Researcher: Which surface of our target, the bacterial CutC protein of family PF03932, does this nanobody cover?

The target sequence is: MDWIDPLTTETRLPLIEICVEGIDGLLAAQAAGADRVELCASLVEGGITPSLGTVRAALDQATVPFHVMVRPRGGDFLYSETEYRSMLADVAALRDLGVPGVVFGCLNADGTIDEKRMGELTEAAGPLNVTCHRAFDMTRDPAEALEALIRCKVGRVLTSGQRDSAIEGLPLLADLVRQAGDRIIILGCGGLDLANIAEVRRKTGLAEMHFAALKDVPSTMRYRNPKVGMGGSDLDREYRNTLTDTPLVAATIAAAKA

The starting nanobody is: EVQLLESGGGEVQPGGSLRLSCAASGFTLRTANVSWYRQAPGKQREWVSVIKRGDYTFYAESVKGRFTISRDNAKNTLYLQMSSLRAEDTAVYYCAKPPLVPPKSGEPPFFYWGQGTLVTVKP

The two are predicted to dock like this:
């Protein structure tokens, strides 16, 4: 095992999880010293399920644990029945592949945790670590939502304290750490960076912290077609790649552990 | 150093019961997620059961209602109580510690495994 329990032992260094897009992001984050990786596709959407090929590459090449996002689309967390069934299938397939963990979140229309779906997905995950992602930050009552996740036997929740940033969410993050006790791990996030991560750790008592450090890099395509946009947005996006910034990840990890 | 040592395997008649033990050292069992896996001759290793932080238990469909996972934190020991055993339960049973953060870059495996204990359900 070997997660340090923040309630039963001396305060120790936090575990740092890095959110990445694809296999190159995973390799960059592990080279930077990440303790864990959250493996996604399409960080522009906030992260969706990566392809099977990406997951297999991670199984072959990862030297740190990684948790796989199970999120069939961007947007809300109120899924159709067919979308939900695809999530169940993905969790079962990932369990059978032997990934270390999975990440998902389902809400009801009224802003409560969908306990039926969350319980079924957690059951399907079997031995895997289970994290509820920032669907939690979209719930109407965070204290109630945390108890709902505990009833669903979810092991971890990723939250920014229901604000855009962990700094703004500090009071709630601290309250959630206290409420959780040793029943569920609070994984804190939300704009954590070199300047703020040590303060957030100190003021919240978070045992686990999560961030992404990204940089924009121009495409190395020599021929470019300026007349076509694939997403119907900024044409420059077609030739701009957003990558994990390995040095910045490493520096931010060091600040979190100082 | 993490070590896992299985015991309690043996031969049993169909419908019989066995209790497997896994003595753990080098880590605190109470807060760990720890599992049983099994491998029948010529087959891939398959997951059987897990006990997670908070004492949540989960089972593969093939063993639900027949097997019970538990732990004794004072003895740092994991158990698998098997009942209503069938011929298809014949396998080497392993306890396993789930993935952990490596203490240094690059080298240790994600899982720690025991050496296994053989369960044979007679025809």
């Amino acid at each position: 095992m070997d997660w340090i329990d923040p309630l039963t032992t001396e305060t120790r260094l936090p575990l740092i999880e890095i959110c990445v897009e694809g296999i190159d992001g995973l390799l960059a984050a592990q080279a930077a010293g990440a303790d864990r990786v959250e493996l996604c596709a399409s960080l522009v959407e906030g992260g969706i399920t990566p392809s099977l090929g990406t997951v297999r590459a991670a199984l072959d090449q990862a030297t740190v644990p990684f948790h796989v996002m199970v999120r069939p689309r961007g947007g809300d967390f109120l899924y159709s029945e067919t979308e939900y069934r695809s999530m169940l299938a993905d969790v079962a397939a990932l369990r059978d592949l032997g990934v270390p963990g999975v990440v998902f979140g389902c809400l009801n229309a009224d802003g409560t945790i969908d306990e039926k779906r969350m319980g079924e997905l957690t059951e399907a995950a079997g031995p895997l670590n289970v994290t509820c992602h920032r669907a939690f930050d979209m719930t109407r009552d965070p204290a109630e939502a945390l108890e709902a996740l505990i009833r669903c036997k979810v092991g971890r929740v990723l939250t920014s304290g229901q604000r855009d940033s962990a700094i703004e969410g500090l009071p709630l993050l601290a309250d959630l750490v206290r409420q959780a006790g040793d029943r569920i791990i609070i994984l804190g996030c939300g704009g954590l960076d070199l300047a703020n991560i040590a303060e957030v750790r100190r003021k919240t008592g978070l045992a686990e912290m999560h961030f992404a450090a990204l940089k924009d890099v121009p495409s190395t395509m020599r021929y470019r077609n300026p007349k076509v946009g694939m997403g119907g947005s900024d044409l420059d996006r077609e030739y701009r790649n957003t990558l994990t910034d390995t040095p910045l990840v490493a520096a931010t990890i060091a600040a979190a552990k100082a | 150093e993490v070590q896992l040592l299985e015991s309690g395997g043996g031969e049993v008649q169909p419908g019989g019961s066995l209790r497997l033990s896994c003595a753990a050292s080098g880590f605190t069992l109470r807060t760990a997620n720890v599992s049983w896996y099994r491998q029948a001759p010529g087959k891939q290793r398959e997951w059987v059961s897990v006990i997670k932080r908070g004492d949540y238990t989960f089972y593969a469909e093939s063993v639900k209602g027949r097997f019970t996972i538990s732990r004794d934190n004072a003895k740092n020991t994991l158990y698998l109580q098997m009942s209503s055993l069938r011929a298809e339960d014949t396998a080497v049973y392993y306890c396993a510690k789930p993935p952990l953060v490596p203490p240094k870059s690059g080298e240790p495996p994600f899982f720690y495994w025991g050496q296994g204990t053989l369960v044979t359900v007679k025809p």

Modeller: It covers a patch made mostly of loops, with parts of neighbouring strands and helices. Every structure and every effect on binding here is a computed prediction, with nothing measured. Residues are numbered sequentially along each chain, without an antibody scheme, and each round is compared with the reference, the best design so far.

Researcher: The first mutation is Lys52 to Arg in the binder's CDR2. The lysine hydrogen-bonds to the backbone of target Gly126 and Leu128 and rests against Pro127. Should this variant be considered a downgrade?

Modeller: Yes, a large predicted downgrade. The binder no longer has a reliable placement, so there are no new contacts to read. Arginine keeps the positive charge, but its broad, flat end group probably fits this loop less well than lysine's compact tip.

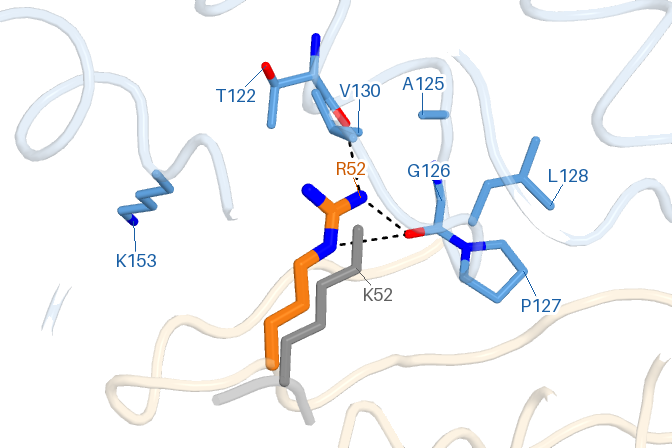
Lys52 to Arg near target Gly126, Pro127 and Leu128, with the old side chain gray, the new one orange and target residues blue. Only one of the repeated predictions is pictured each time, with dashes for its possible hydrogen bonds; the text goes by what most predictions agree on, which may be fewer bonds.

Researcher: In CDR3, Phe110 lies against target Ala62, Val64 and Pro65. Is Phe110 to Tyr bad news for binding?

Modeller: No, the prediction is neither good nor bad. The binder shifts, and the tyrosine hydrogen-bonds to the backbone of target Ala58 and meets Leu59, Phe66 and Pro100. Binder Arg53 also gains a hydrogen bond to target Asp182's backbone. The new contacts seem only to replace the old, and phenylalanine stays.

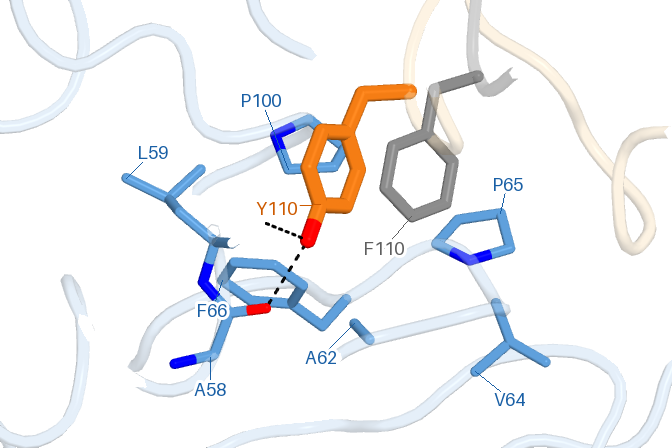
Phe110 to Tyr among target Ala58, Leu59, Ala62, Val64 and Pro65.

Researcher: Gly106, also in CDR3, has no stable contact with the target. Would Gly106 to Asp hurt how the binder sticks?

Modeller: No, no real effect is expected. The pose moves, but aspartate finds no steady partner either, which may be why the added charge matters little.

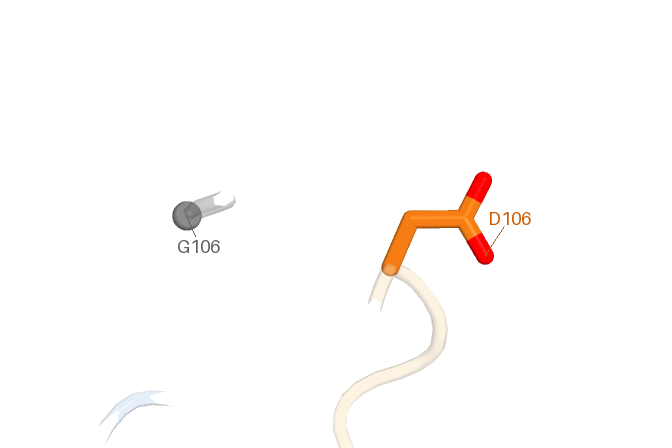
Gly106 to Asp, with the old binder laid onto the new pose and no target residue close enough to draw.

Researcher: Back to binder Lys52, which holds the target loop from Gly126 to Leu128. Any binding benefit from Lys52 to Asn?

Modeller: None. It is predicted to be a severe liability, again leaving the binder's placement uncertain. Asparagine can donate hydrogen bonds but is shorter and uncharged. Taken with arginine, this suggests that the loop needs both lysine's reach and its small charged tip.

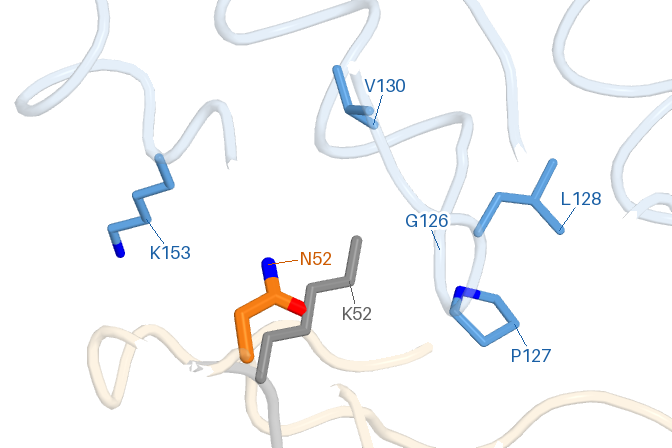
Lys52 to Asn beside target Gly126, Pro127 and Leu128.

Researcher: Arg30 in CDR1 forms a salt bridge with target Asp182. Is Arg30 to Thr a downgrade from the reference?

Modeller: No, essentially a lateral move in the prediction. The pose shifts, and threonine makes no lasting contact. Salt bridges open to water often contribute little overall, which could apply here.

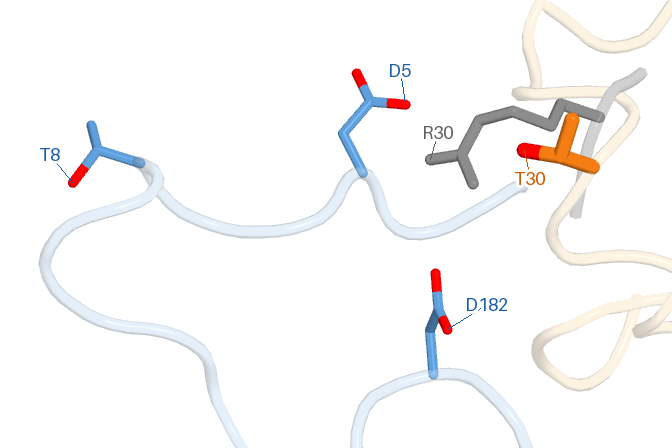
Arg30 to Thr near target Asp5, Thr8 and Asp182.

Researcher: Phe110 to Val shrinks the binder side chain lying on target Ala62, Val64 and Pro65. Is that bad news?

Modeller: No, neither good nor bad for predicted binding. The binder repositions, and valine has no steady hold on the target. Since phenylalanine, tyrosine and valine fare alike, the ring appears dispensable.

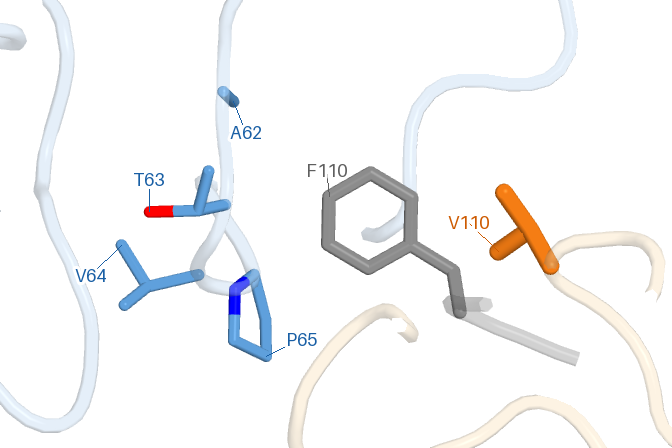
Phe110 to Val beside target Ala62, Thr63, Val64 and Pro65.

Researcher: Leu100 in CDR3 only grazes target Met1, Asp2 and Pro65. Would Leu100 to Thr hurt?

Modeller: No, the computed outcome is about the same. In a shifted pose, threonine brushes target Leu15, and binder Arg53 hydrogen-bonds to target Asp182's backbone. Neither leucine nor threonine seems to engage enough to matter. The starting design remains the reference.

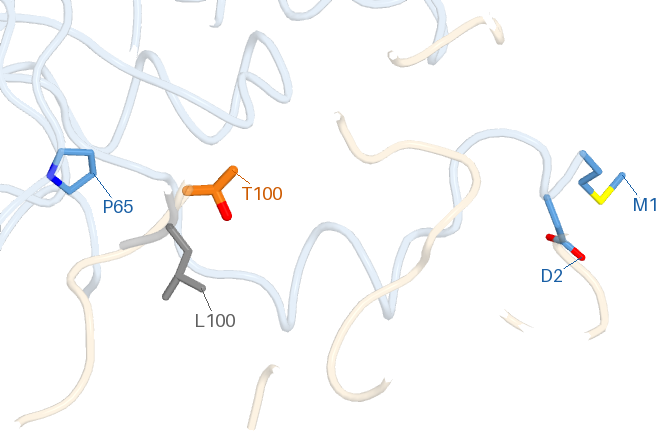
Leu100 to Thr near target Met1, Asp2 and Pro65.

Researcher: Phe111 in CDR3 makes no consistent target contact. Any benefit from Phe111 to Trp?

Modeller: Yes, a predicted benefit, and this becomes the reference. The pose adjusts, and tryptophan lightly touches target Gly98 and Val99. Its larger ring may reach surface that phenylalanine cannot, though such faint contacts don't fully explain the gain.

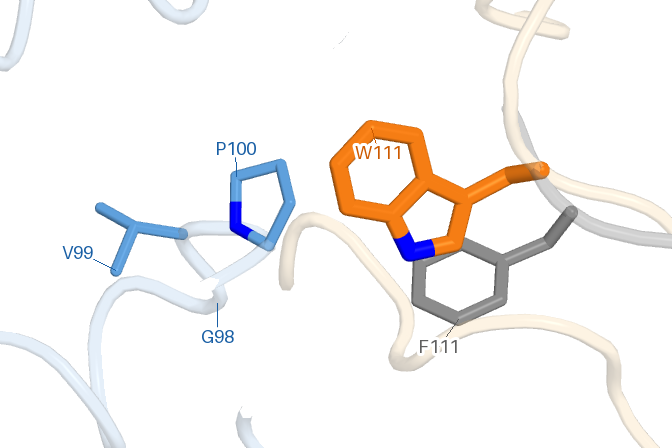
Phe111 to Trp beside target Gly98, Val99 and Pro100.

Researcher: This round pairs Pro103 to Ser with Pro109 to Ala, both in CDR3. Pro103 has no steady contact, while Pro109 sits against target Thr63. Should the pair count as a downgrade?

Modeller: No, a predicted upgrade, and both join Trp111 in the reference. Ser103 lies against target Thr63, their backbones hydrogen-bonded, and Ala109 makes a similar backbone bond with target Ala62. Binder Trp111 gains contact with target Pro127, while binder Phe110 loses target Pro65. Proline lacks a backbone NH and restricts the chain, so replacing it may let the two loops pair up. Neither mutation can be credited alone.

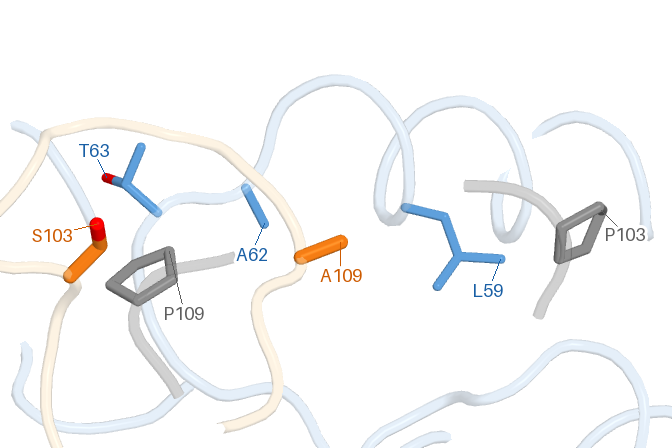
Pro103 to Ser and Pro109 to Ala near target Leu59, Ala62 and Thr63, with the old binder laid onto the new pose.

Researcher: Nearby, binder Pro102 nestles against target Asp35 and Val64. Is Pro102 to Ile bad news for binding?

Modeller: Yes, very bad news in the prediction. The binder shifts, and isoleucine contacts target Thr63 and Val64 but misses Asp35. Binder Ser103 loses its hydrogen bond and packing with Thr63, and Trp111 leaves target Pro127. A hydrogen bond from binder Arg53 to target Asp182's backbone doesn't compensate. This proline probably holds CDR3 in a shape that other contacts depend on.

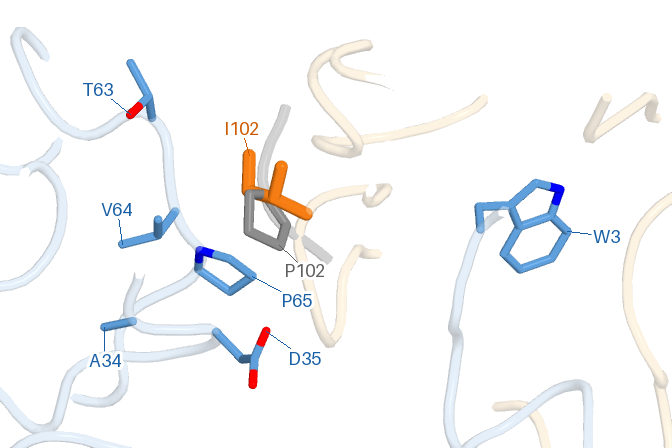
Pro102 to Ile among target Asp35, Thr63 and Val64.

Researcher: Thr31 in CDR1 has no settled partner on the target. Would Thr31 to Tyr hurt how the binder sticks?

Modeller: No, no real effect is predicted. Tyrosine finds no partner either, so extra bulk here apparently adds nothing to the interface.

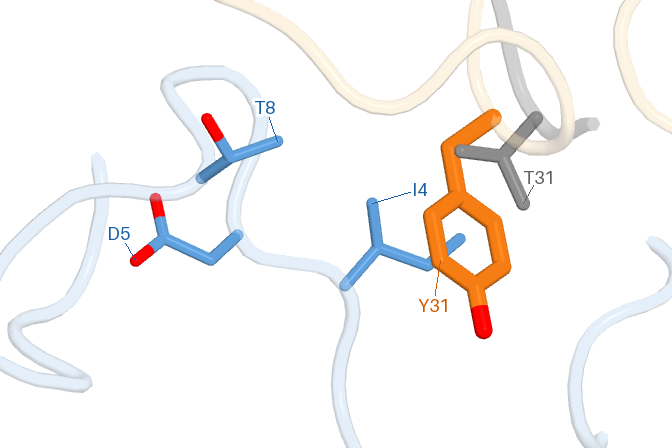
Thr31 to Tyr near target Ile4, Asp5 and Thr8.

Researcher: Tyr56 in CDR2 hydrogen-bonds to the backbone of target Ile150 and leans on Lys153. Any benefit from Tyr56 to Phe?

Modeller: No benefit and no harm, as modelled, so tyrosine stays. The ring still meets Lys153, the Ile150 bond disappears, and binder Arg53 gains one to target Asp182's backbone. Either the hydroxyl contributes little or the new bond offsets its loss.

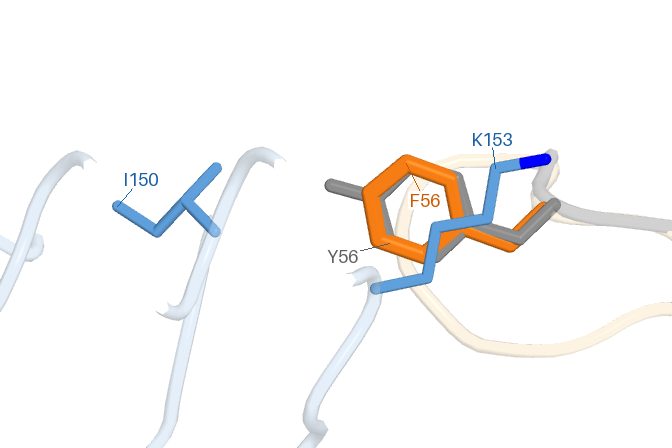
Tyr56 to Phe beside target Ile150 and Lys153.

Researcher: In the current reference, binder Leu100 just skims target Leu15 and Pro65. Is Leu100 to Glu a downgrade?

Modeller: No, a computed upgrade, and it is carried forward. Glutamate hydrogen-bonds to target Asn129, while binder Tyr56 switches its backbone partner from target Ile150 to Arg183. Polarity alone seems insufficient, since threonine made no difference, albeit in an earlier reference. Glutamate probably offers an acceptor with enough reach for the asparagine.

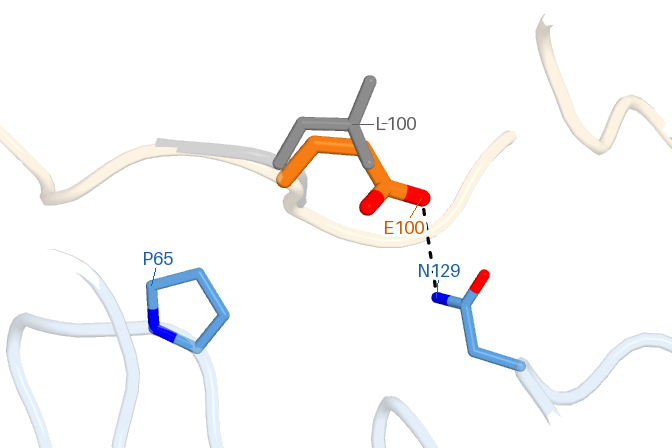
Leu100 to Glu near target Pro65 and Asn129.

Researcher: Binder Pro102 still rests on target Asp35 and Val64. Is Pro102 to Leu bad news?

Modeller: Yes, predicted binding is far worse. Leucine makes no stable contact, binder Ser103 stops packing against target Thr63, and binder Tyr56 loses its bond to target Arg183, although Arg53 again reaches target Asp182's backbone. With both leucine and isoleucine faring badly, proline's compact, rigid ring likely matters more than hydrophobicity.

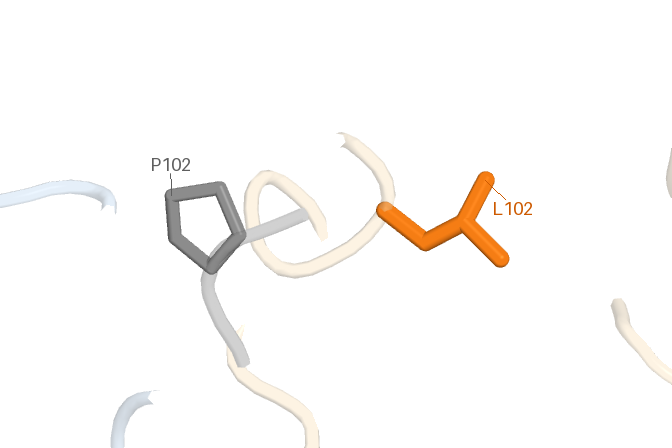
Pro102 to Leu, with the old binder laid onto the new pose and no target residue near enough to show.

Researcher: Which design comes out best overall?

Modeller: The one combining Phe111 to Trp, Pro103 to Ser, Pro109 to Ala and Leu100 to Glu. It is predicted to bind far better than the start, with a confidently modelled interface.

Its sequence is: EVQLLESGGGEVQPGGSLRLSCAASGFTLRTANVSWYRQAPGKQREWVSVIKRGDYTFYAESVKGRFTISRDNAKNTLYLQMSSLRAEDTAVYYCAKPPEVPSKSGEPAFWYWGQGTLVTVKP

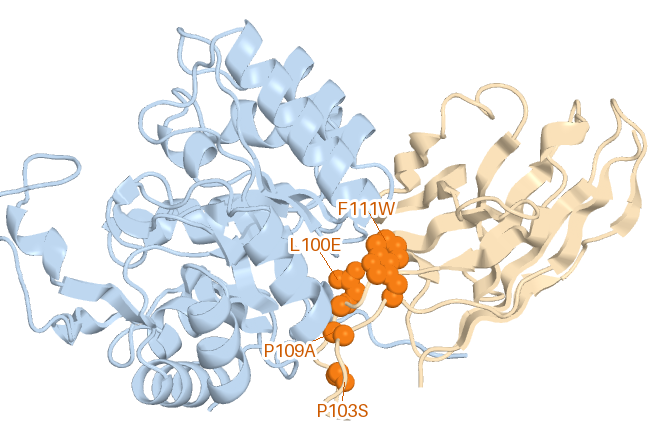
The whole final complex, with the target pale blue, the binder pale orange and side chains that differ from the start as orange spheres.

Researcher: So what does this target want from a binder?

Modeller: The predictions favor hydrogen bonds to the backbone of its loops, supported by close packing. On the binder, that means lysine at 52 for target Gly126 and Leu128, and proline at 102 against target Asp35 and Val64. Serine at 103 and alanine at 109, tested only together, pair with target Thr63 and Ala62. Position 100 favors a long acceptor, glutamate, for target Asn129. Position 111 favors tryptophan, which in the final design hydrogen-bonds to target Gly98's backbone and lies against Pro127 and Leu128.

Binder Trp47, Val50 and Phe58 supply further packing but are untested, while the mutations tried at 30, 31, 56, 106 and 110 make little predicted difference. Above all, the predictions argue against replacing Lys52, even with another positive residue, or trading Pro102 for a bulkier hydrophobic side chain.